# Substitutions in a minibinder against a Nippostrongylus brasiliensis SH3 domain-containing protein

The starting design was a 70-residue, three-helix minibinder modelled against an SH3 domain-containing protein from Nippostrongylus brasiliensis. All structures and binding effects were computed, not measured, and may be mistaken.

Target sequence: MLRPSLAAEEFCIVDEVRYVRKPYRLTVVRLSQTDRDGQRTGISWTVKFHDLANVPDFIILKQHYDISAAQNVQEGDRIESILDGRWWTGTVSRKEPRSEDFPSSSWFCLRIIWDSGEEELMSPWDCQPRSSSRKSGSKCLVHYLFTTQCIRVVQ

Starting design: MRPMNYEEQAERLLEEMERSQPERAARYRRVLAAAAGGSPPERRSVQRRVVQRMQLDLLAEALRRRERRR

Backbone model:
């Protein structure tokens, strides 16, 4: 298994990012749970990490989550993704939750067989249907960070 | 609107970060470059992690600016 992404999905907002120097160099991120419309529920929690090797994939912008959900990629679909400045094309061979413990989670639910013959697990937001336009839609990522809900992976 | 993939996101975030945190942006470019020899899944994993980290760094900066304007 390349990566155990065992997750429920929860809406959240990033409230705070702090850098803590002692006793370790940590990044501390505070997340507040929200409903789908962005209203805070009053529940919050903290993620702490030290370096890039130990940072799990744990959030995605709600905008990207919603767009990929609407694309509704299914088994047998032709999909594409960029790597190294080139578009790679493949087929979804399987769509299933990464863990039976979280059957509604979309994280890493796609098994892709690339035309090269390699396999890769992907989330719906990591690729796009081959029929889609290759034009990027986002105007400014920094602007979205100020106002945007995220989906977090609960581990 | 179509989502940017992680490679596109990384470049846009690096361009933004180079304006305010150029030393940090240079480190992220080196991390991405060091991963270029890995398998496709390994390279995508590094891209995702770098993108998430840059988003958090830029958000931290934006939150600090917002506090100064209150």
């Amino acid at each position: 298994m390349l990566r155990p992404s065992l997750a429920a999905e929860e809406f959240c907002i990033v409230d705070e990012v702090r850098y803590v120097r002692k006793p370790y160099r940590l990044t501390v991120v505070r997340l507040s749970q929200t409903d789908r419309d962005g209203q805070r529920t009053g529940i919050s929690w903290t993620v702490k990490f030290h370096d890039l090797a130990n940072v799990p994939d744990f959030i995605i912008l709600k905008q990207h989550y919603d767009i990929s959900a609407a694309q509704n990629v299914q088994e047998g679909d032709r999909i594409e993704s960029i790597l190294d400045g080139r578009w790679w094309t493949g087929t979804v061979s399987r769509k299933e939750p990464r863990s039976e413990d979280f059957p509604s989670s979309s994280w890493f639910c796609l098994r892709i067989i690339w035309d090269s013959g390699e396999e890769e697990l992907m989330s719906p937001w990591d690729c796009q249907p081959r029929s889609s336009s290759r034009k990027s839609g986002s105007k400014c990522l920094v602007h979205y960070l100020f106002t945007t809900q995220c989906i977090r992976v609960v581990q | 609107m179509r989502p940017m993939n992680y490679e596109e996101q990384a470049e846009r975030l690096l361009e933004e970060m180079e304006r305010s945190q150029p030393e940090r942006a240079a480190r992220y470019r080196r991390v991405l470059a060091a991963a270029a020899g890995g398998s496709p899944p390994e390279r995508r994993s590094v891209q995702r992690r770098v993108v998430q980290r840059m988003q958090l760094d830029l958000l931290a900066e934006a939150l600090r600016r917002r506090e100064r304007r209150r």

The binder's N-terminal loop lay against target His64, Ile67 and Gln128. Its third helix ran from target Leu83 and Glu120 to a largely nonpolar patch around Val17, Val29 and Phe49. Substitutions are in the binder, and each variant was compared with its parent sequence, the best design up to that point.

## The Ser81–Gly85 segment and outlying contacts

Carrying E7Q and R44L, the binder was predicted to bind worse than the starting design. Gln7 kept a hydrogen bond to the backbone of target Asp84 but lost that to Gly85. Arg44 had hydrogen-bonded to target Ser81 and Ile82 and formed a salt bridge with Glu120. Leucine, unable to do either, merely rested against Ser81, and the pose shifted.

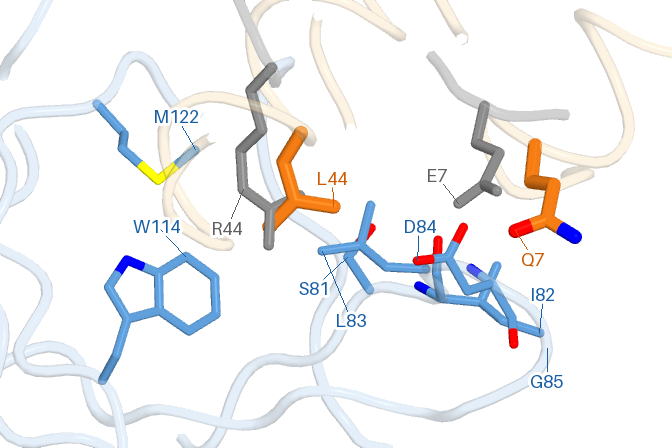
R44L and E7Q near target Ser81, Ile82 and Asp84, with old side chains gray, new ones orange and target residues blue. Throughout, dashed lines are the polar contacts of just the one model drawn; the text follows the consensus of the predictions, so the two can differ.

Following R12E and L63P, the target was expected to be bound less well. Both original residues had only grazed the target, so their contacts explained little. The pose shifted, perhaps because of the charge reversal or because proline disturbed the third helix.

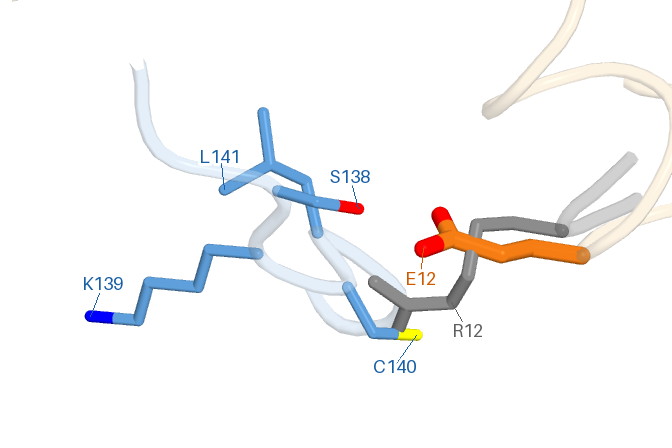
R12E beside target Ser138, Lys139 and Leu141.

In the presence of R44L and R66M, modelled binding appeared diminished. Position 66 made no lasting contact with either side chain, while Leu44 again gave up arginine's polar network and the binder moved. This pointed to Arg44 as the likelier loss.

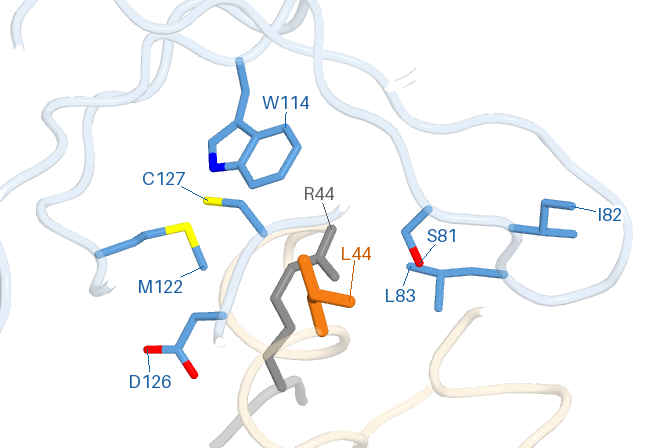
R44L among target Ser81, Ile82, Leu83 and Met122.

With E7Q and Q55R, the binder ended up binding better in the prediction. Gln7 retained the hydrogen bonds to the target backbone at Asp84 and Gly85 while removing a negative charge near Asp84. Arg55 kept glutamine's packing against target Leu145 and added a hydrogen bond to its backbone. Either could have helped, and both entered the parent sequence.

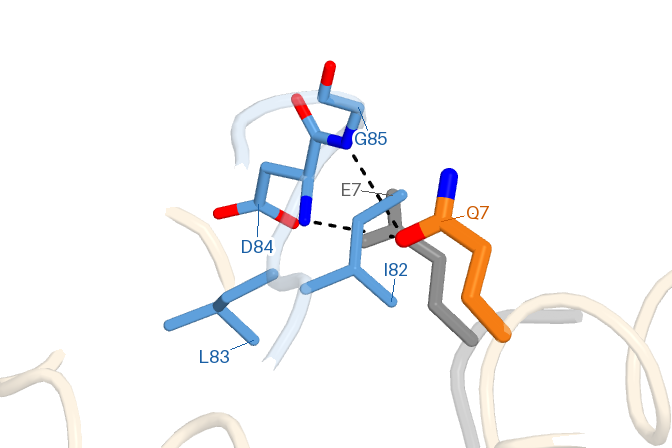
E7Q beside target Ile82, Asp84 and Gly85.

## The nonpolar patch and the N-terminal loop

When L56A and L59Y were applied, predicted binding fell sharply, and the binder could not be placed reliably. Leu56 had covered target Val29 and Phe49, and Leu59 had met Val14 and Phe146. Alanine may have left a cavity, or tyrosine may have been too bulky.

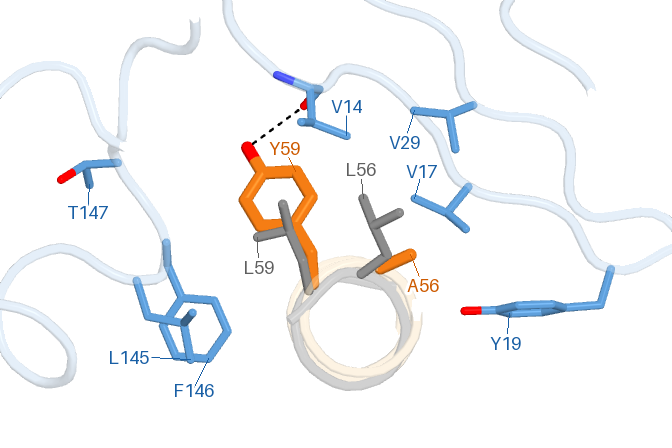
L59Y and L56A near target Val14, Val29 and Phe146.

For the R2E and R48N variant, the computed interface was far weaker. Arg2 had hydrogen-bonded to target Gln128 and the backbone of Ser133 and Arg134, whereas Glu2 only brushed Lys139. The shorter, neutral Asn48 lost the salt bridge that Arg48 made with target Asp126 in this parent, and the pose shifted.

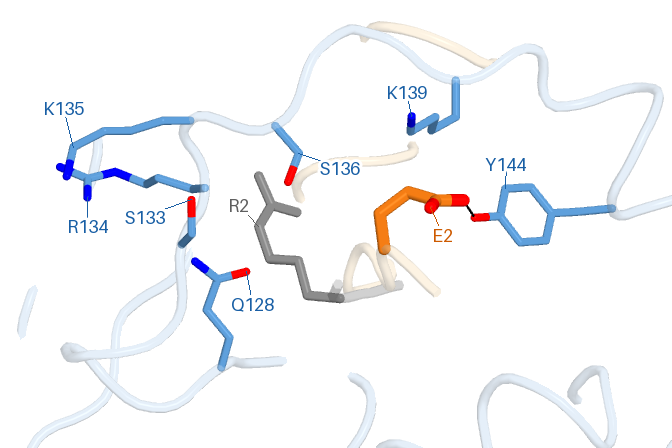
R2E near target Gln128, Ser133, Arg134 and Lys139.

Carrying P3L and P40M, the binder was predicted to bind better than the parent sequence. Leu3 kept proline's contacts with target His64 and Ile67 and also reached Trp125. Met40 extended from target Trp88 to Leu83 and Trp114. The longer side chains plausibly buried more nonpolar surface, and both were carried forward alongside E7Q and Q55R.

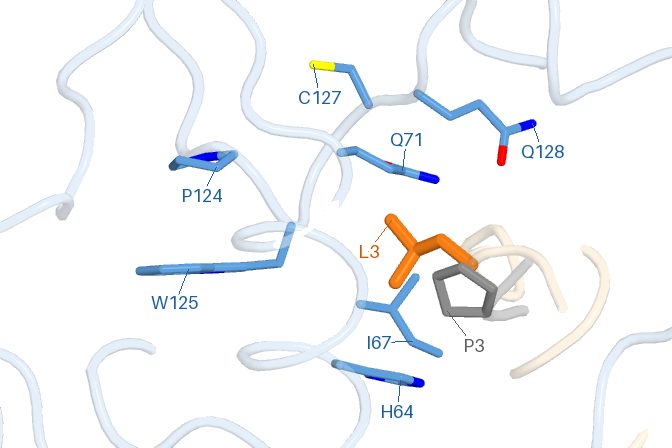
P3L against target His64, Ile67 and Trp125.

## Charged and nonpolar contacts of the third helix

Following P41V and R44I, the target was expected to be bound more weakly. Val41 kept proline's contact with target Glu120 and added Glu118. Ile44 met target Trp114 but lacked arginine's Ser81 hydrogen bond and Glu120 salt bridge. Like leucine, it seemed a poor match for these polar partners.

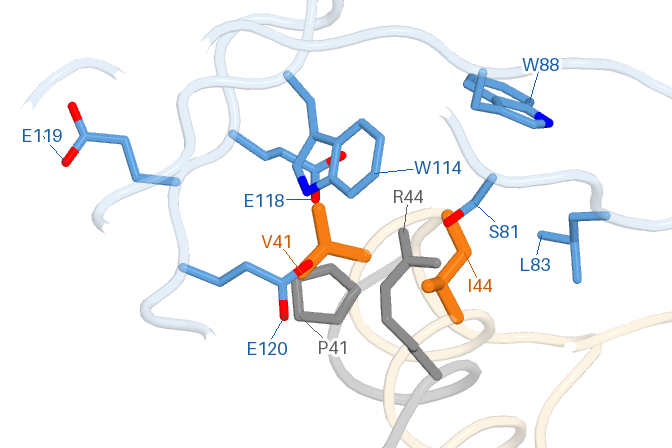
R44I and P41V near target Ser81, Trp114, Glu118 and Glu120.

In the presence of L3D and D57N, modelled binding appeared greatly diminished, with no dependable pose. Aspartate put a charge where Leu3 had packed against target Ile67 and Trp125, which was probably costly. Asparagine could also have altered the hydrogen bond from binder Asp57 to target Tyr19.

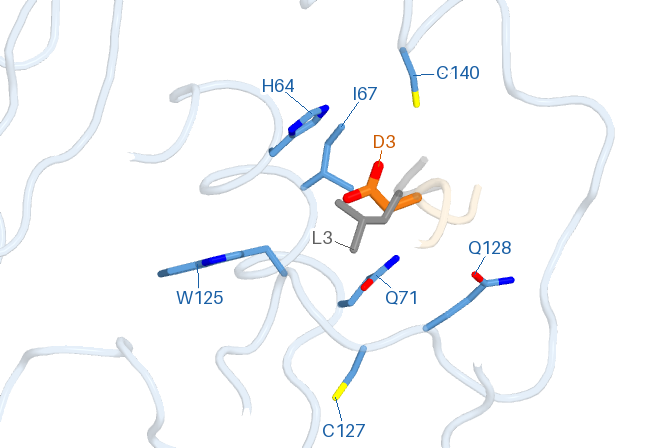
L3D near target His64, Ile67 and Trp125.

With R12G and L56I, the binder ended up with weaker predicted binding. Gly12 lost most of arginine's contact with target Val142 and may have loosened the first helix. Ile56 still met target Val29 and Phe49 but exchanged Pro56 for Val17, so side-chain shape may also have mattered.

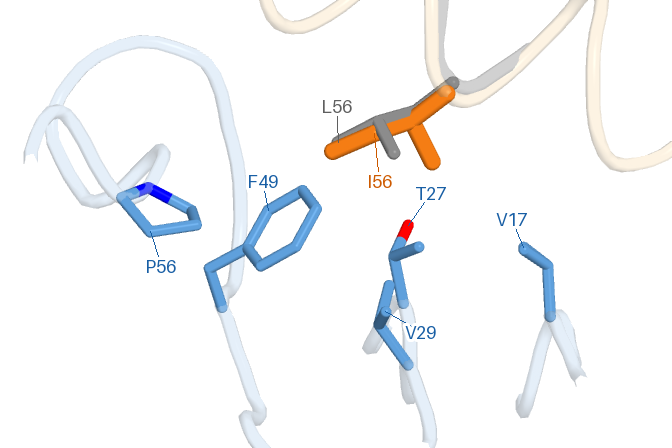
L56I among target Val17, Val29, Phe49 and Pro56.

When R12Q and R66Y were applied, computed binding went down. Gln12 left target Val142 and only skimmed Cys140, while Tyr66 lost arginine's faint contact with Thr148. Neighbouring binder contacts with Val142 and Leu145 also disappeared, suggesting that Arg12 helped seat this region.

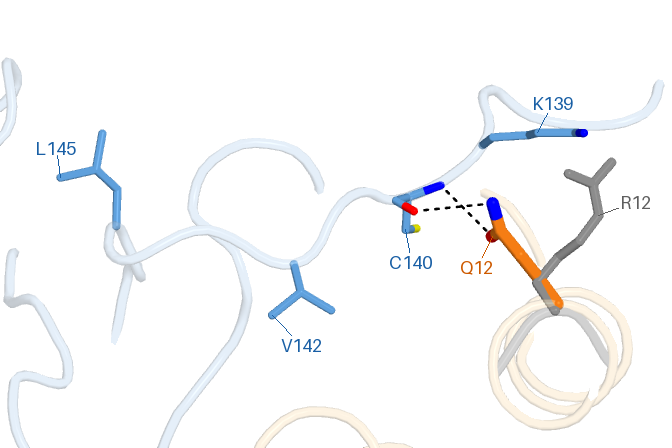
R12Q near target Cys140, Val142 and Leu145.

For the R43V and L56D variant, the interface was predicted to be far weaker, and no credible pose emerged. Valine could not reproduce the salt bridge from Arg43 to target Asp84. Asp56 brought a charge to the site facing target Val29 and Phe49, where burial would probably be unfavorable.

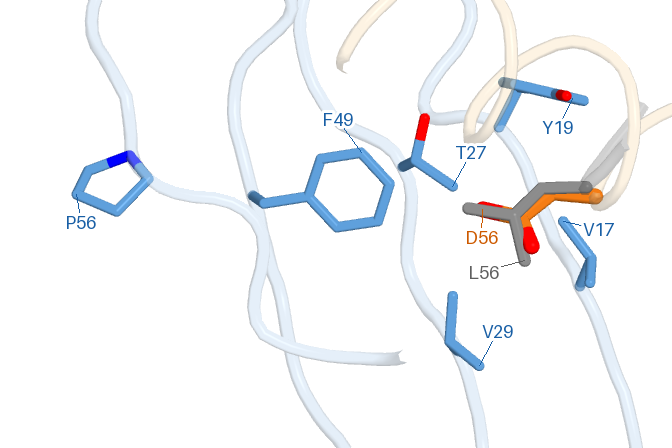
L56D near target Val29, Phe49 and Pro56.

## The Leu145 region and interface margins

Carrying R12L and R55M, the binder was predicted to bind much worse than the parent sequence. Leu12 met target Lys139 instead of Val142. Met55 preserved packing against target Leu61 and Leu145 but lost the hydrogen bond Arg55 had by then formed to the Thr147 backbone. Nonpolar bulk apparently could not replace one or both arginines.

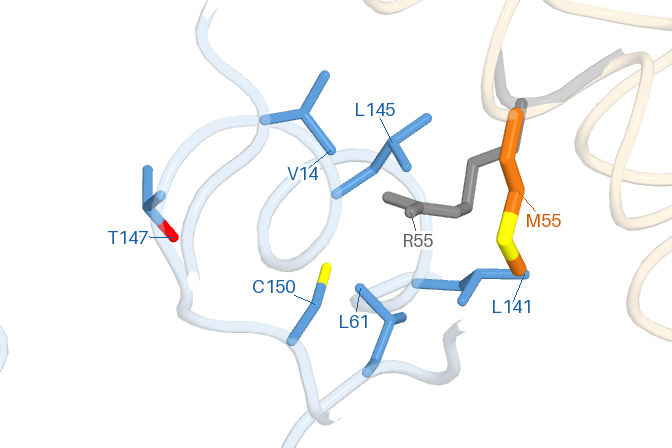
R55M among target Leu61, Leu145 and Thr147.

Following N5Y and A60K, the target was expected to be bound about as well as before. Tyr5 kept asparagine's contact with target Ile82, packed against Trp87 and hydrogen-bonded to Glu80 and Gln128. Lys60 added target Arg18 to alanine's contacts with Val17 and Tyr19. Losses at binder Arg2 may have offset these gains, and neither substitution was kept.

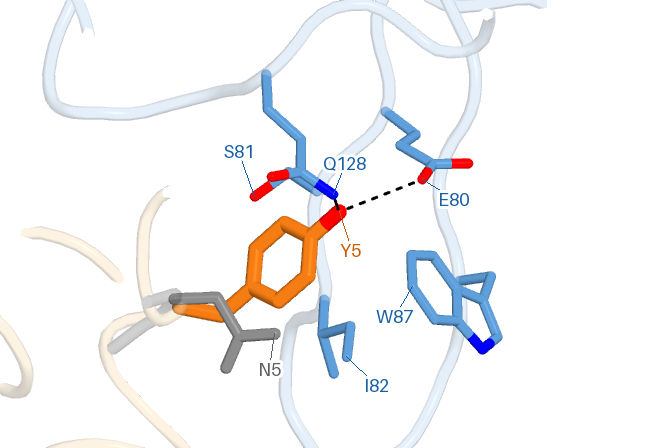
N5Y near target Glu80, Ile82, Trp87 and Gln128.

In the presence of R49M and L58I, modelled binding appeared reduced. Arg49 had packed against target Leu52 and Ala53 and hydrogen-bonded to the Leu52 backbone, whereas Met49 met only Asn54. Ile58 lost leucine's contact with target Phe146, so either change could have been responsible.

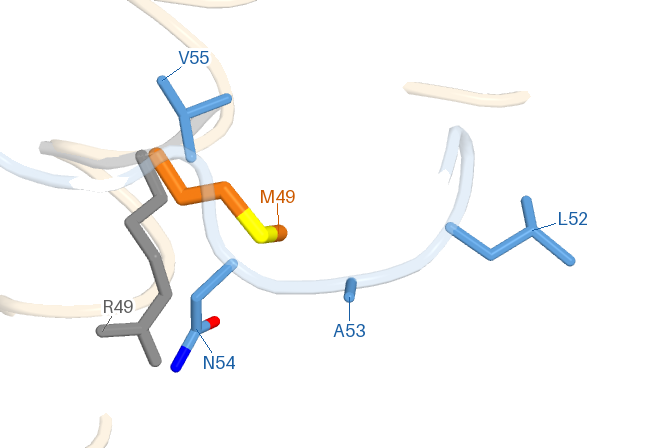
R49M beside target Leu52, Ala53 and Asn54.

With L3G and Q9A, the binder ended up with far weaker predicted binding. Gly3 made a backbone hydrogen bond to target Gln128 but had no side chain to cover His64, Ile67 and Trp125. Ala9 lost glutamine's contact with target Leu145. Reduced packing at both sites was a plausible cause.

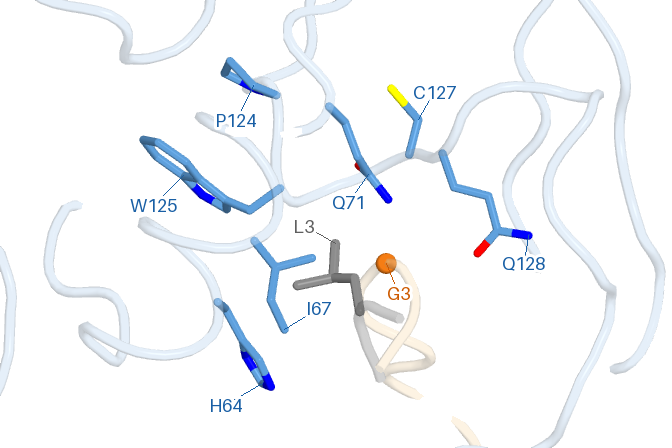
L3G near target His64, Ile67, Trp125 and Gln128.

## The overall interface

The best design carried P3L, E7Q, P40M and Q55R. It had a confidently modelled interface and was predicted to bind far better than the starting design.

Final design: MRLMNYQEQAERLLEEMERSQPERAARYRRVLAAAAGGSMPERRSVQRRVVQRMRLDLLAEALRRRERRR

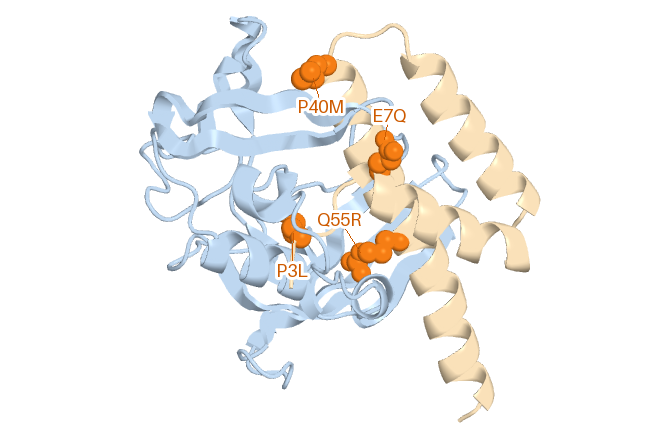
The final complex, with the target pale blue, the binder pale orange and the side chains changed from the start as orange spheres.

Because substitutions came in pairs, individual preferences remained inferences. The predictions favored substantial nonpolar side chains at three binder sites: Leu3 against target Ile67 and Trp125, Met40 against Leu83, Trp88 and Trp114, and Leu56 against Val29 and Phe49. Binder Leu58 and Leu59 extended this packing, and neutral Gln7 suited the target loop near Asp84.

They also favored arginine at binder positions 43, 44 and 48, facing target carboxylates, at 2, 49 and 55, near the target backbone, and at 12, against Val142. The changes to avoid, on these predictions, were tiny or acidic residues at positions 3 and 56, nonpolar replacements for Arg44 or Arg55, and proline at position 63 in the third helix.